Client: How can a small helical binder cover a patch of methionines, prolines and other greasy residues while also satisfying the charges and exposed backbone around it? That is the problem posed by my target, an RbsD/FucU family protein from Neglectibacter timonensis.

The target sequence is: MLRHIPRNITPDLMDVLMRMGHGDEIVFGDANFPAESMGQRVVHAEGDTIENLLASILPFFPLDDYVEENAVLMSVVAGKGEEPAVWNKYRDLLERYDEEKAFTGFSFLSRQEFYARARTAVAVVATGEREKYSNIILKLGVVK

The starting binder is: DDDDEENYKAMLKLLREAVKEQKKEADKDDPEAEDIYENALYLLSKFEKLFAEWKAEEEEKKKKKKKR

Computed backbone of the complex, before any changes:
């Protein structure tokens, strides 16, 4: 299916991925996400969208099947925006590559809770994604 | 094509170095280090397979370009 290493898995992104273990988390931040103030490590991918990066990494990223909260989104506050359509694209990708059936739906955190969770992630990927509320946290599972 | 091959080789070098590094930590009977090591091995195996498939395709392309 995937015949080539995707070019958007850069050496810096790969370095993060290969140092993650079971239960570690990685954040994909949209263009408005405060990556430099939140991330323990920042991987720069401002030339790409979160959807494209997920399409590249999810074939190699088994989600943690010990918990339900393995794919986390930031809640949209009522009256401050609409749920972005891109969440449906994330769902399609997650369901497509989830061989162990670990993904059962998104978990939602407030902005403050999301920021707090992001501070504990191994890295934040700073993307050029322009859709509001498009940030996502993924939790790595066990390879089988 | 030559740039792609150098990118693949650089990525595989990073993965091989990471696997060696992670094995040292995993050999200390640390379950978290073992998880990281197993993930690094998984990634290395996946990318070695991708590189081998890519090389086979490139060699077939060269054969087709040399036909009269």
């Amino acid at each position: 299916m995937l015949r080539h290493i995707p070019r958007n898995i850069t050496p810096d992104l790969m370095d993060v991925l290969m140092r993650m273990g079971h239960g570690d988390e990685i954040v994909f931040g949209d263009a408005n996400f405060p990556a430099e103030s939140m991330g323990q490590r920042v991987v720069h991918a401002e030339g790409d969208t979160i959807e494209n990066l997920l399409a590249s990494i999810l074939p190699f990223f088994p989600l943690d099947d010990y918990v339900e909260e393995n794919a986390v989104l930031m809640s949209v506050v009522a009256g401050k925006g609409e749920e972005p359509a891109v969440w449906n694209k994330y769902r399609d990708l997650l369901e497509r590559y989830d061989e162990e059936k670990a993904f059962t739906g998104f978990s939602f955190l407030s902005r403050q809770e999301f920021y707090a969770r992001a501070r504990t992630a191994v890295a934040v990927v700073a993307t050029g994604e322009r859709e509001k509320y498009s940030n996502i946290i993924l939790k790595l599972g066990v390879v089988k | 094509d030559d740039d792609d091959e150098e990118n693949y080789k650089a990525m595989l070098k990073l993965l091989r170095e990471a696997v060696k590094e992670q094995k040292k930590e995993a050999d200390k009977d640390d379950p978290e280090a073992e998880d990281i090591y197993e993930n690094a091995l998984y990634l290395l195996s996946k990318f070695e397979k991708l590189f081998a498939e890519w090389k086979a395709e490139e060699e077939e392309k060269k054969k087709k370009k040399k036909k009269r």

Consultant: Burying nonpolar surface generally helps, provided the shapes match and any polar groups stripped of water find partners. All structures and binding outcomes here are computer predictions, not measurements. Each step is compared with the parent sequence, meaning the best design so far.

Client: In the binder's first helix, L14 rests on target P11 and M18. Does L14M make a better or a worse binder?

Consultant: A better one, by prediction, so it becomes the parent sequence. The new methionine keeps both contacts and adds target M14 and D15. Its long, unbranched side chain probably follows the target helix more closely than leucine can.

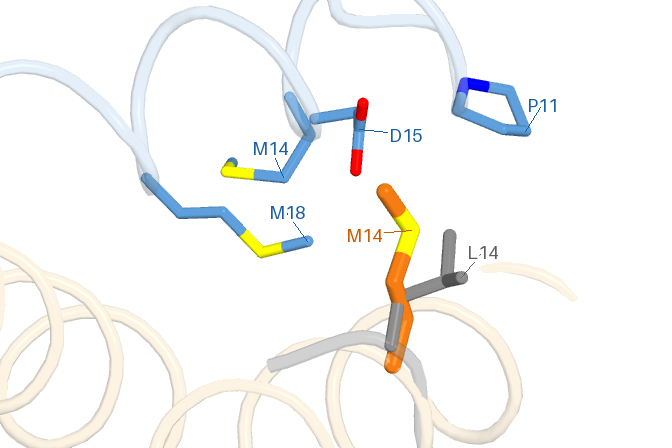
Binder mutation L14M beside target P11, M14, D15 and M18, with the old side chain gray, the new one orange and target residues blue. Each close-up shows one of several predicted models, with close polar atoms joined by dashes; some don't hold up in repeat predictions, and the text doesn't count them.

Client: In the second helix, binder A40 only grazes target M18. Does binding go down with A40G?

Consultant: Yes, predicted binding drops, and A40 stays. Glycine still grazes M18, but binder M14 loses target D15 and M18, and binder Y8 stops leaning on target H4. Glycine may loosen the helix and unsettle packing elsewhere.

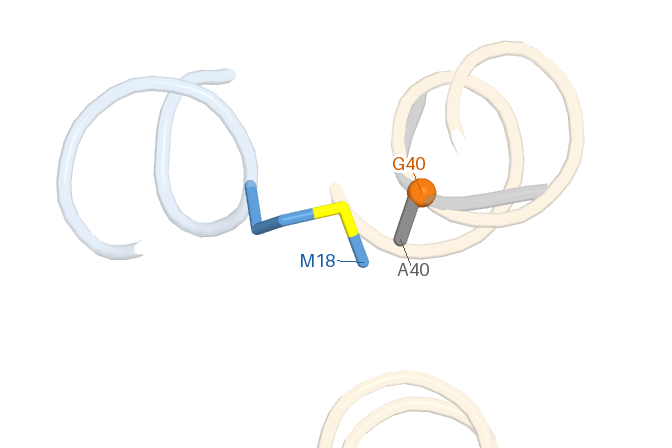
Binder mutation A40G near target M18.

Client: Binder F47, in the same helix, lies against target I5, M14 and F60. Would F47L beat the parent sequence?

Consultant: Probably not; it is predicted to fall short and is dropped. Leucine keeps target M14 and F60 but loses I5, and binder M14 leaves target D15. The smaller side chain seems unable to span this hydrophobic patch.

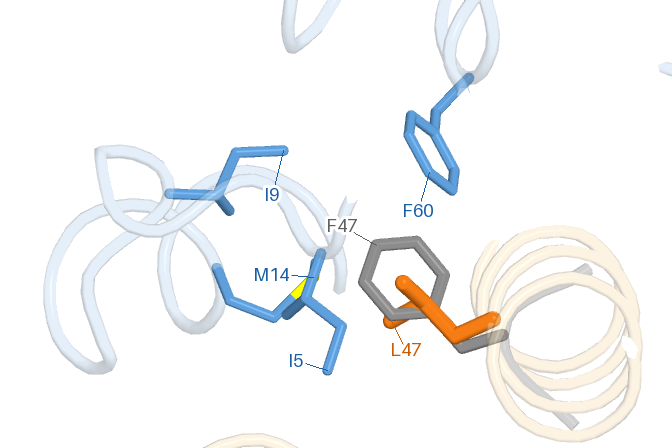
Binder mutation F47L with target I5, I9, M14 and F60.

Client: Binder L15 sits on target M14 and M18, and binder I36 on target R19. Might L15T/I36K bind more poorly?

Consultant: Yes, poorer binding is expected, so neither is kept. Threonine holds only target M18, while lysine touches target R19 and M20. Binder E21 gains a salt bridge to R19, but binder M14 and Q22 lose their hold on M18. Thinner hydrophobic cover or a positive charge beside arginine could each be responsible.

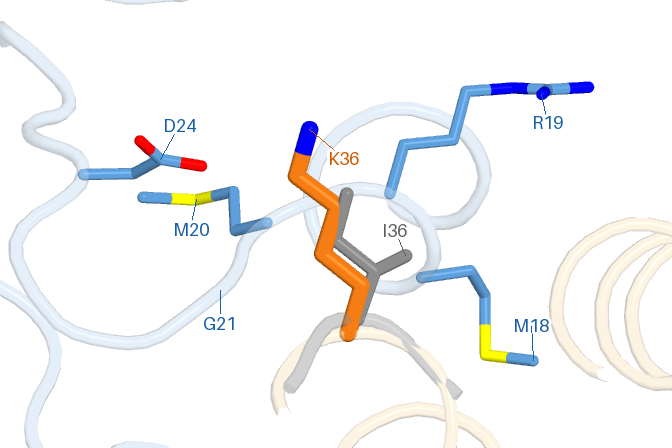
Binder mutation I36K, part of L15T/I36K, with target M18, R19, M20, G21 and D24.

Client: Binder Y42, in the second helix, lies against target F60 and V143. Is Y42I better or worse?

Consultant: Far worse in the prediction, and it is discarded. No reliable bound arrangement emerges, so there are no new contacts to read. A short, branched side chain presumably cannot replace the ring's broad face.

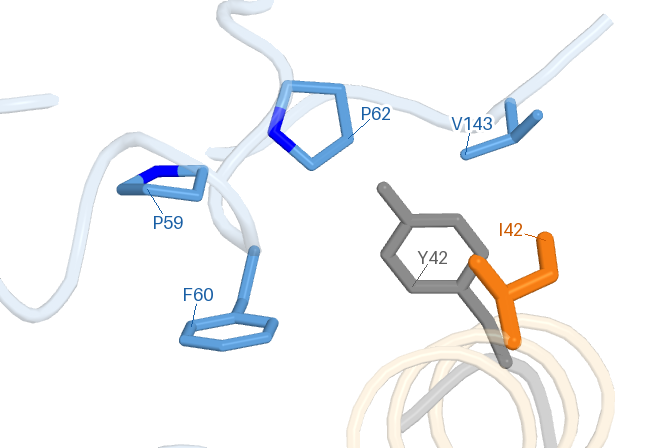
Binder mutation Y42I with target P59, F60, P62 and V143.

Client: With that same tyrosine on target F60 and V143, does Y42F lower binding?

Consultant: No, predicted binding stays about level, and the parent sequence stands. Phenylalanine keeps both contacts, although binder Y8 and M14 lose their packing on target H4 and D15, respectively. The ring appears to matter more than its hydroxyl.

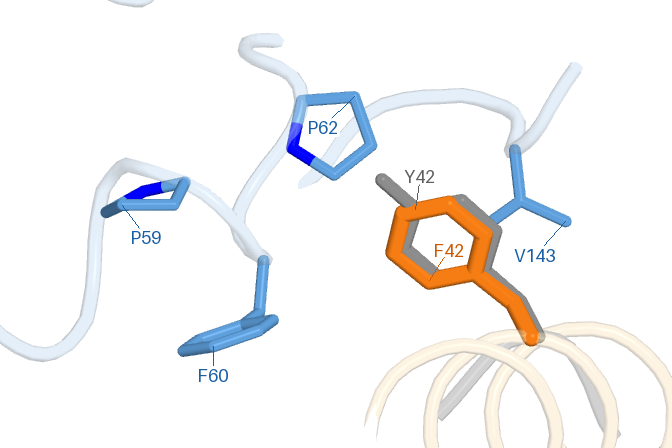
Binder mutation Y42F with target P59, F60, P62 and V143.

Client: In the first helix, binder Y8 rests on target H4 and I5 and hydrogen-bonds to their backbone. Would Y8F outdo the parent sequence?

Consultant: Probably not; they come out about even in the prediction, so Y8 remains. Phenylalanine gives up those contacts and just brushes target P6. Binder N39 gains target V143, while binder M14 loses target D15. The hydrogen bonds may earn little more than they cost in displaced water.

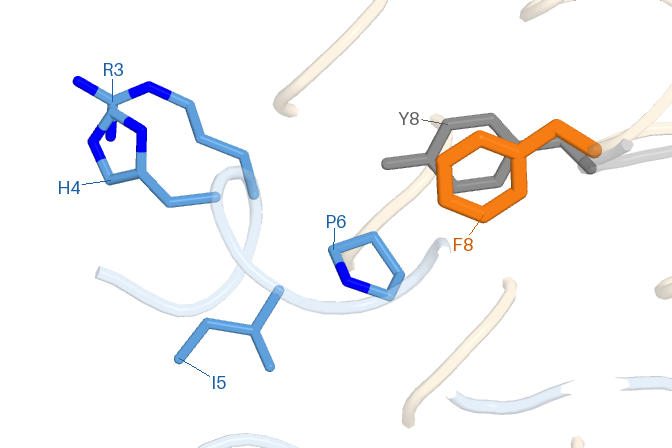
Binder mutation Y8F with target R3, H4, I5 and P6.

Client: Might L15F/Y42F bind more poorly? Binder L15 covers target M14 and M18, and binder Y42 covers target F60 and V143.

Consultant: Yes, much poorer binding is expected, and the pair is dropped. The model cannot place the binder with confidence. Since Y42F alone makes little difference, L15F is the likely cause, perhaps because a rigid ring crowds the two target methionines.

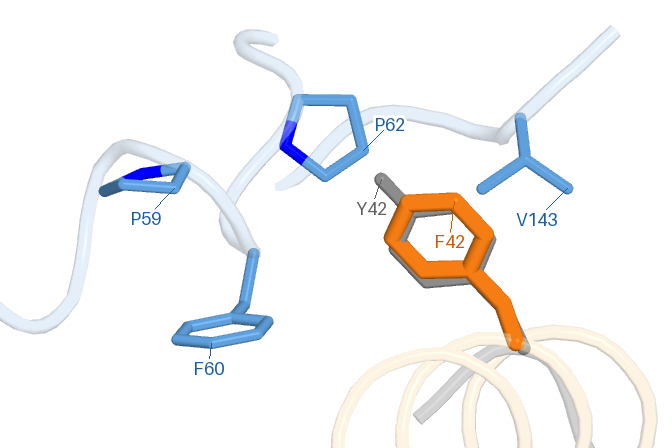
Binder mutation Y42F, part of L15F/Y42F, with target P59, F60, P62 and V143.

Client: Does L15K/I36L give a better or a worse binder? It replaces the leucine on target M14 and M18 and the isoleucine on target R19.

Consultant: A far worse one is predicted, and the parent sequence holds. Again there is no dependable complex to inspect. Burying a charge against methionines is a plausible cost, but I36L cannot be cleared, since neither mutation appears alone.

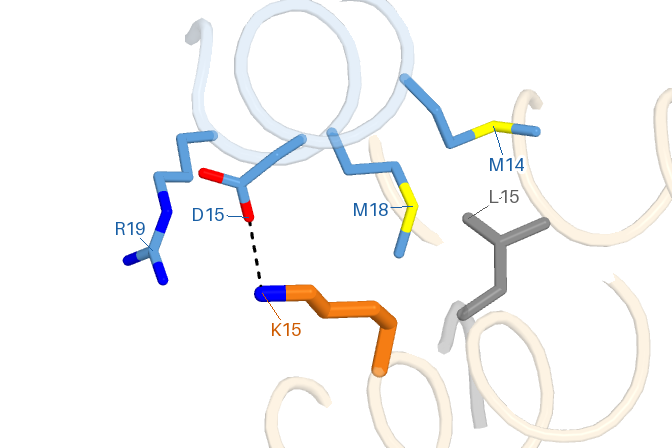
Binder mutation L15K, part of L15K/I36L, with target M14, D15, M18 and R19.

Client: In the first helix, binder M11 touches target P11 and M14, while binder L12 has no lasting target contact. Does binding fall with M11I/L12I?

Consultant: No, predicted binding rises instead, and both mutations join L14M in the parent sequence. Binder I11 keeps those contacts and adds target I5, while I12 still makes no steady contact. Binder M14 loses target M14. A compact branched residue may fit position 11 well, but I12 could also help through the binder's own packing, so the credit stays with the pair.

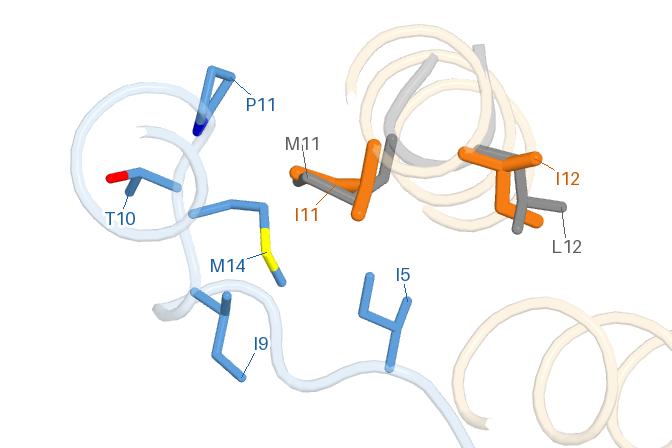
Binder mutations M11I/L12I with target I5, I9, T10, P11 and M14.

Client: Binder N7, early in the first helix, hardly reaches target I5 and R7, and binder I36 rests on target R19. Would N7H/I36F beat this parent sequence?

Consultant: Probably not; it is predicted to bind less well and is set aside. Yet histidine settles on target I5 and R7 and hydrogen-bonds to the backbone of P6 and I9, while phenylalanine spreads over target R19, M20 and G21. These added contacts do not explain the loss, or say which mutation causes it.

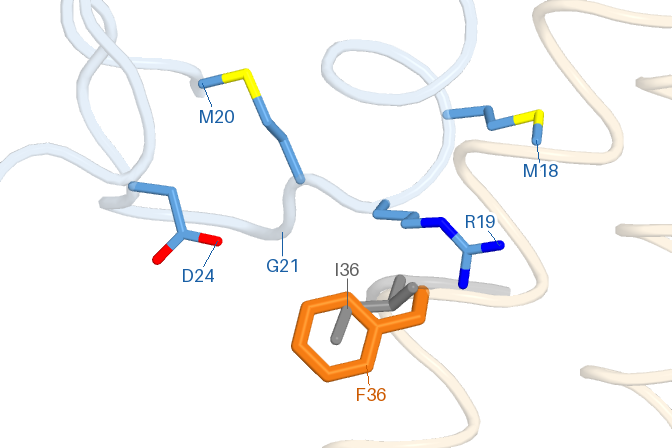
Binder mutation I36F, part of N7H/I36F, with target M18, R19, M20, G21 and D24.

Client: Binder M14 now lies across target P11, D15 and M18. Might M14W weaken binding?

Consultant: Yes, far weaker binding is expected, so methionine stays. Tryptophan touches all of those plus target M14, but the interface shifts. Binder I11 loses target M14, and binder L15 and Q22 lose target M18, which binder I36 and N39 pick up. The bulky ring probably wedges its neighbours out of place.

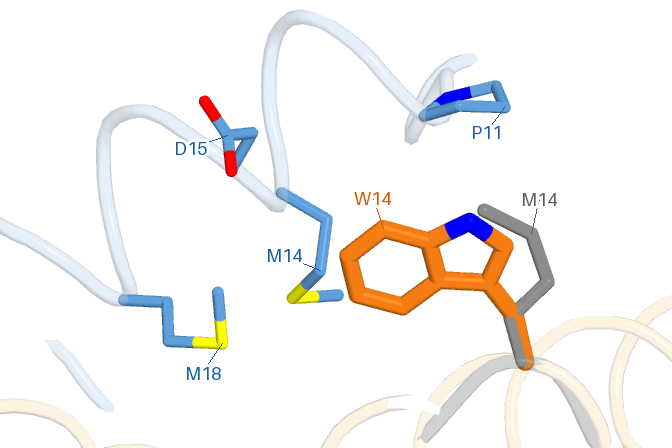
Binder mutation M14W with target P11, M14, D15 and M18, the old binder overlaid on the new pose.

Client: Back at binder Y42, on target F60 and V143, is Y42L better or worse?

Consultant: Far worse, as predicted, and it is not kept. No trustworthy bound structure results. With isoleucine and leucine both failing and phenylalanine tolerated, this position seems to need an aromatic ring rather than just any greasy side chain.

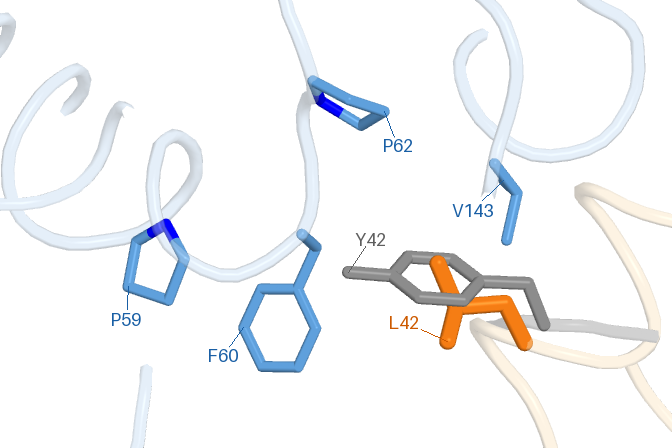
Binder mutation Y42L with target P59, F60, P62 and V143.

Client: Binder F47 still touches target I5, M14 and F60. With M11I/L12I in place, does F47L reduce binding?

Consultant: Yes, predicted binding falls steeply, and F47 stays. This time the model finds no convincing way to seat the binder. The isoleucines apparently do not make up for the missing ring.

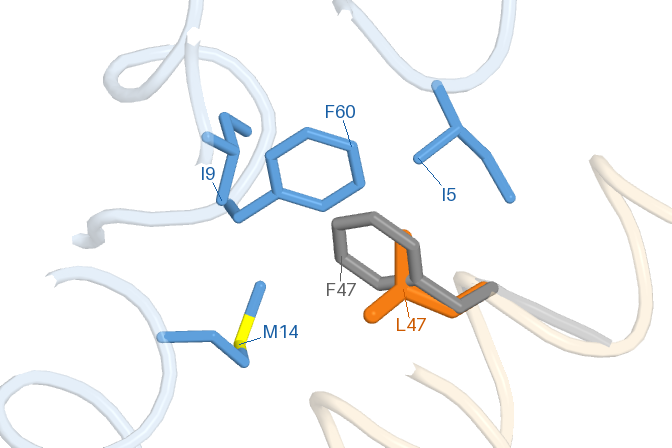
Binder mutation F47L in the M11I/L12I background, with target I5, I9, M14 and F60.

Client: Binder N7 makes only glancing contact with target I5 and R7. Would N7Y beat the parent sequence?

Consultant: Most likely yes, by a large predicted margin, and it is carried forward. Tyrosine lies along target I5, P6 and R7 and hydrogen-bonds to the backbone of P6 and I9, while binder D4 gains contact with I5. The ring probably fills space that asparagine leaves open while its hydroxyl anchors the loop. Histidine makes similar bonds in N7H/I36F, so either tyrosine fits better or I36F masks a benefit there.

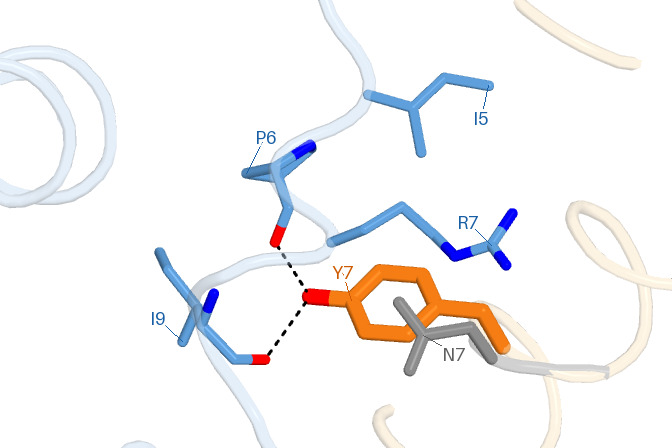
Binder mutation N7Y with target I5, P6, R7 and I9.

Client: With Y7 present, binder F47 meets target P6, M14 and F60. Might F47L bind more poorly here?

Consultant: Yes, far poorer binding is expected, so it is dropped. Leucine retains only target F60, and binder M14 trades target D15 for target M14. In each background, leucine seems too small to bridge this patch.

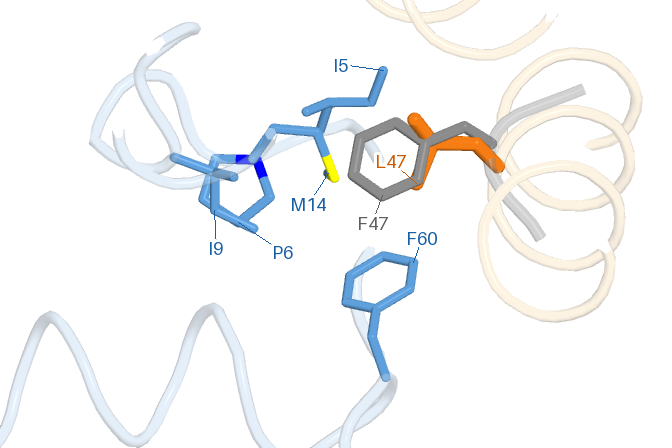
Binder mutation F47L in the N7Y background, with target I5, P6, I9, M14 and F60.

Client: Binder Q22, in the first helix, hydrogen-bonds to the backbone of target M18. Does Q22H make a better or a worse binder?

Consultant: Neither; predicted binding is comparable, and Q22 remains. Histidine makes the same backbone bond, which suggests that either donor serves.

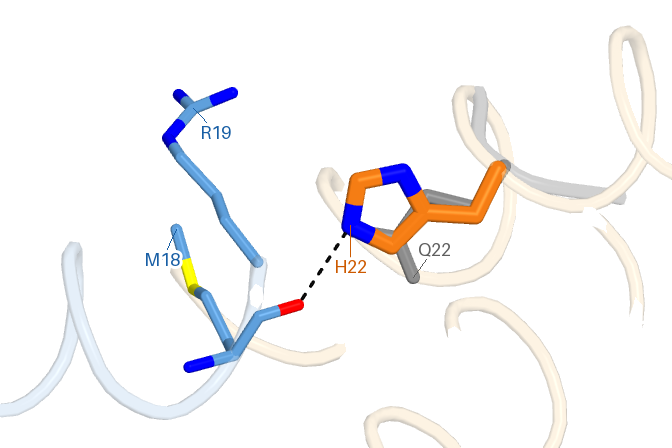
Binder mutation Q22H with target M18 and R19.

Client: Which design comes out best overall?

Consultant: The one carrying N7Y/M11I/L12I/L14M. It is predicted to bind far better than the start, with a confidently modelled interface.

Its sequence is: DDDDEEYYKAIIKMLREAVKEQKKEADKDDPEAEDIYENALYLLSKFEKLFAEWKAEEEEKKKKKKKR

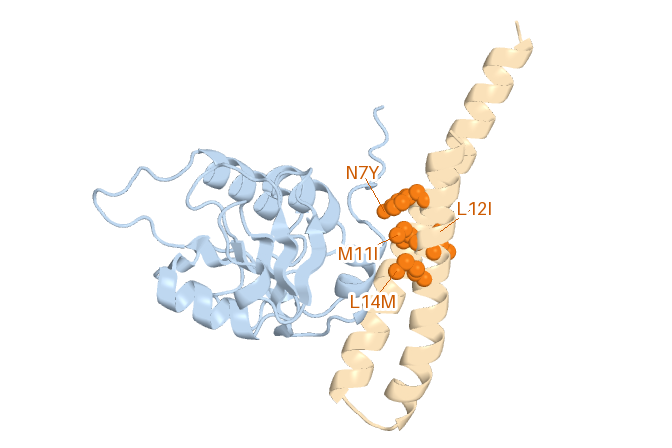
The whole final complex, with the target pale blue, the binder pale orange and side chains that differ from the start shown as orange spheres.

Client: So what does this target want from a binder?

Consultant: The predictions favor well-fitted hydrophobic cover for target P11, M14 and M18. On the binder, that means flexible methionine at 14, leucine at 15 and isoleucine at 11, the last supported only together with I12. They also favor rings at three binder positions: tyrosine at 7, packing and hydrogen-bonding along the target loop from I5 to I9; tyrosine or phenylalanine at 42, on target F60 and V143; and phenylalanine at 47, bridging target P6, M14 and F60.

Around that core, binder D4 and E57 form salt bridges with target R7 and R3, binder N39 bonds to the backbone of target L17 and M20, and binder L43 covers target L17 and M18, though no step tests these. Binder position 8 tolerates phenylalanine, and 22 tolerates histidine.

The predictions argue against swapping the rings at 42 or 47 for smaller aliphatic residues, against tryptophan at 14 and against glycine at 40. Binder L15 and I36 are best left alone, although that evidence comes only from paired mutations. Extra contacts are no guarantee, especially when a bulky side chain gains them by displacing its neighbours.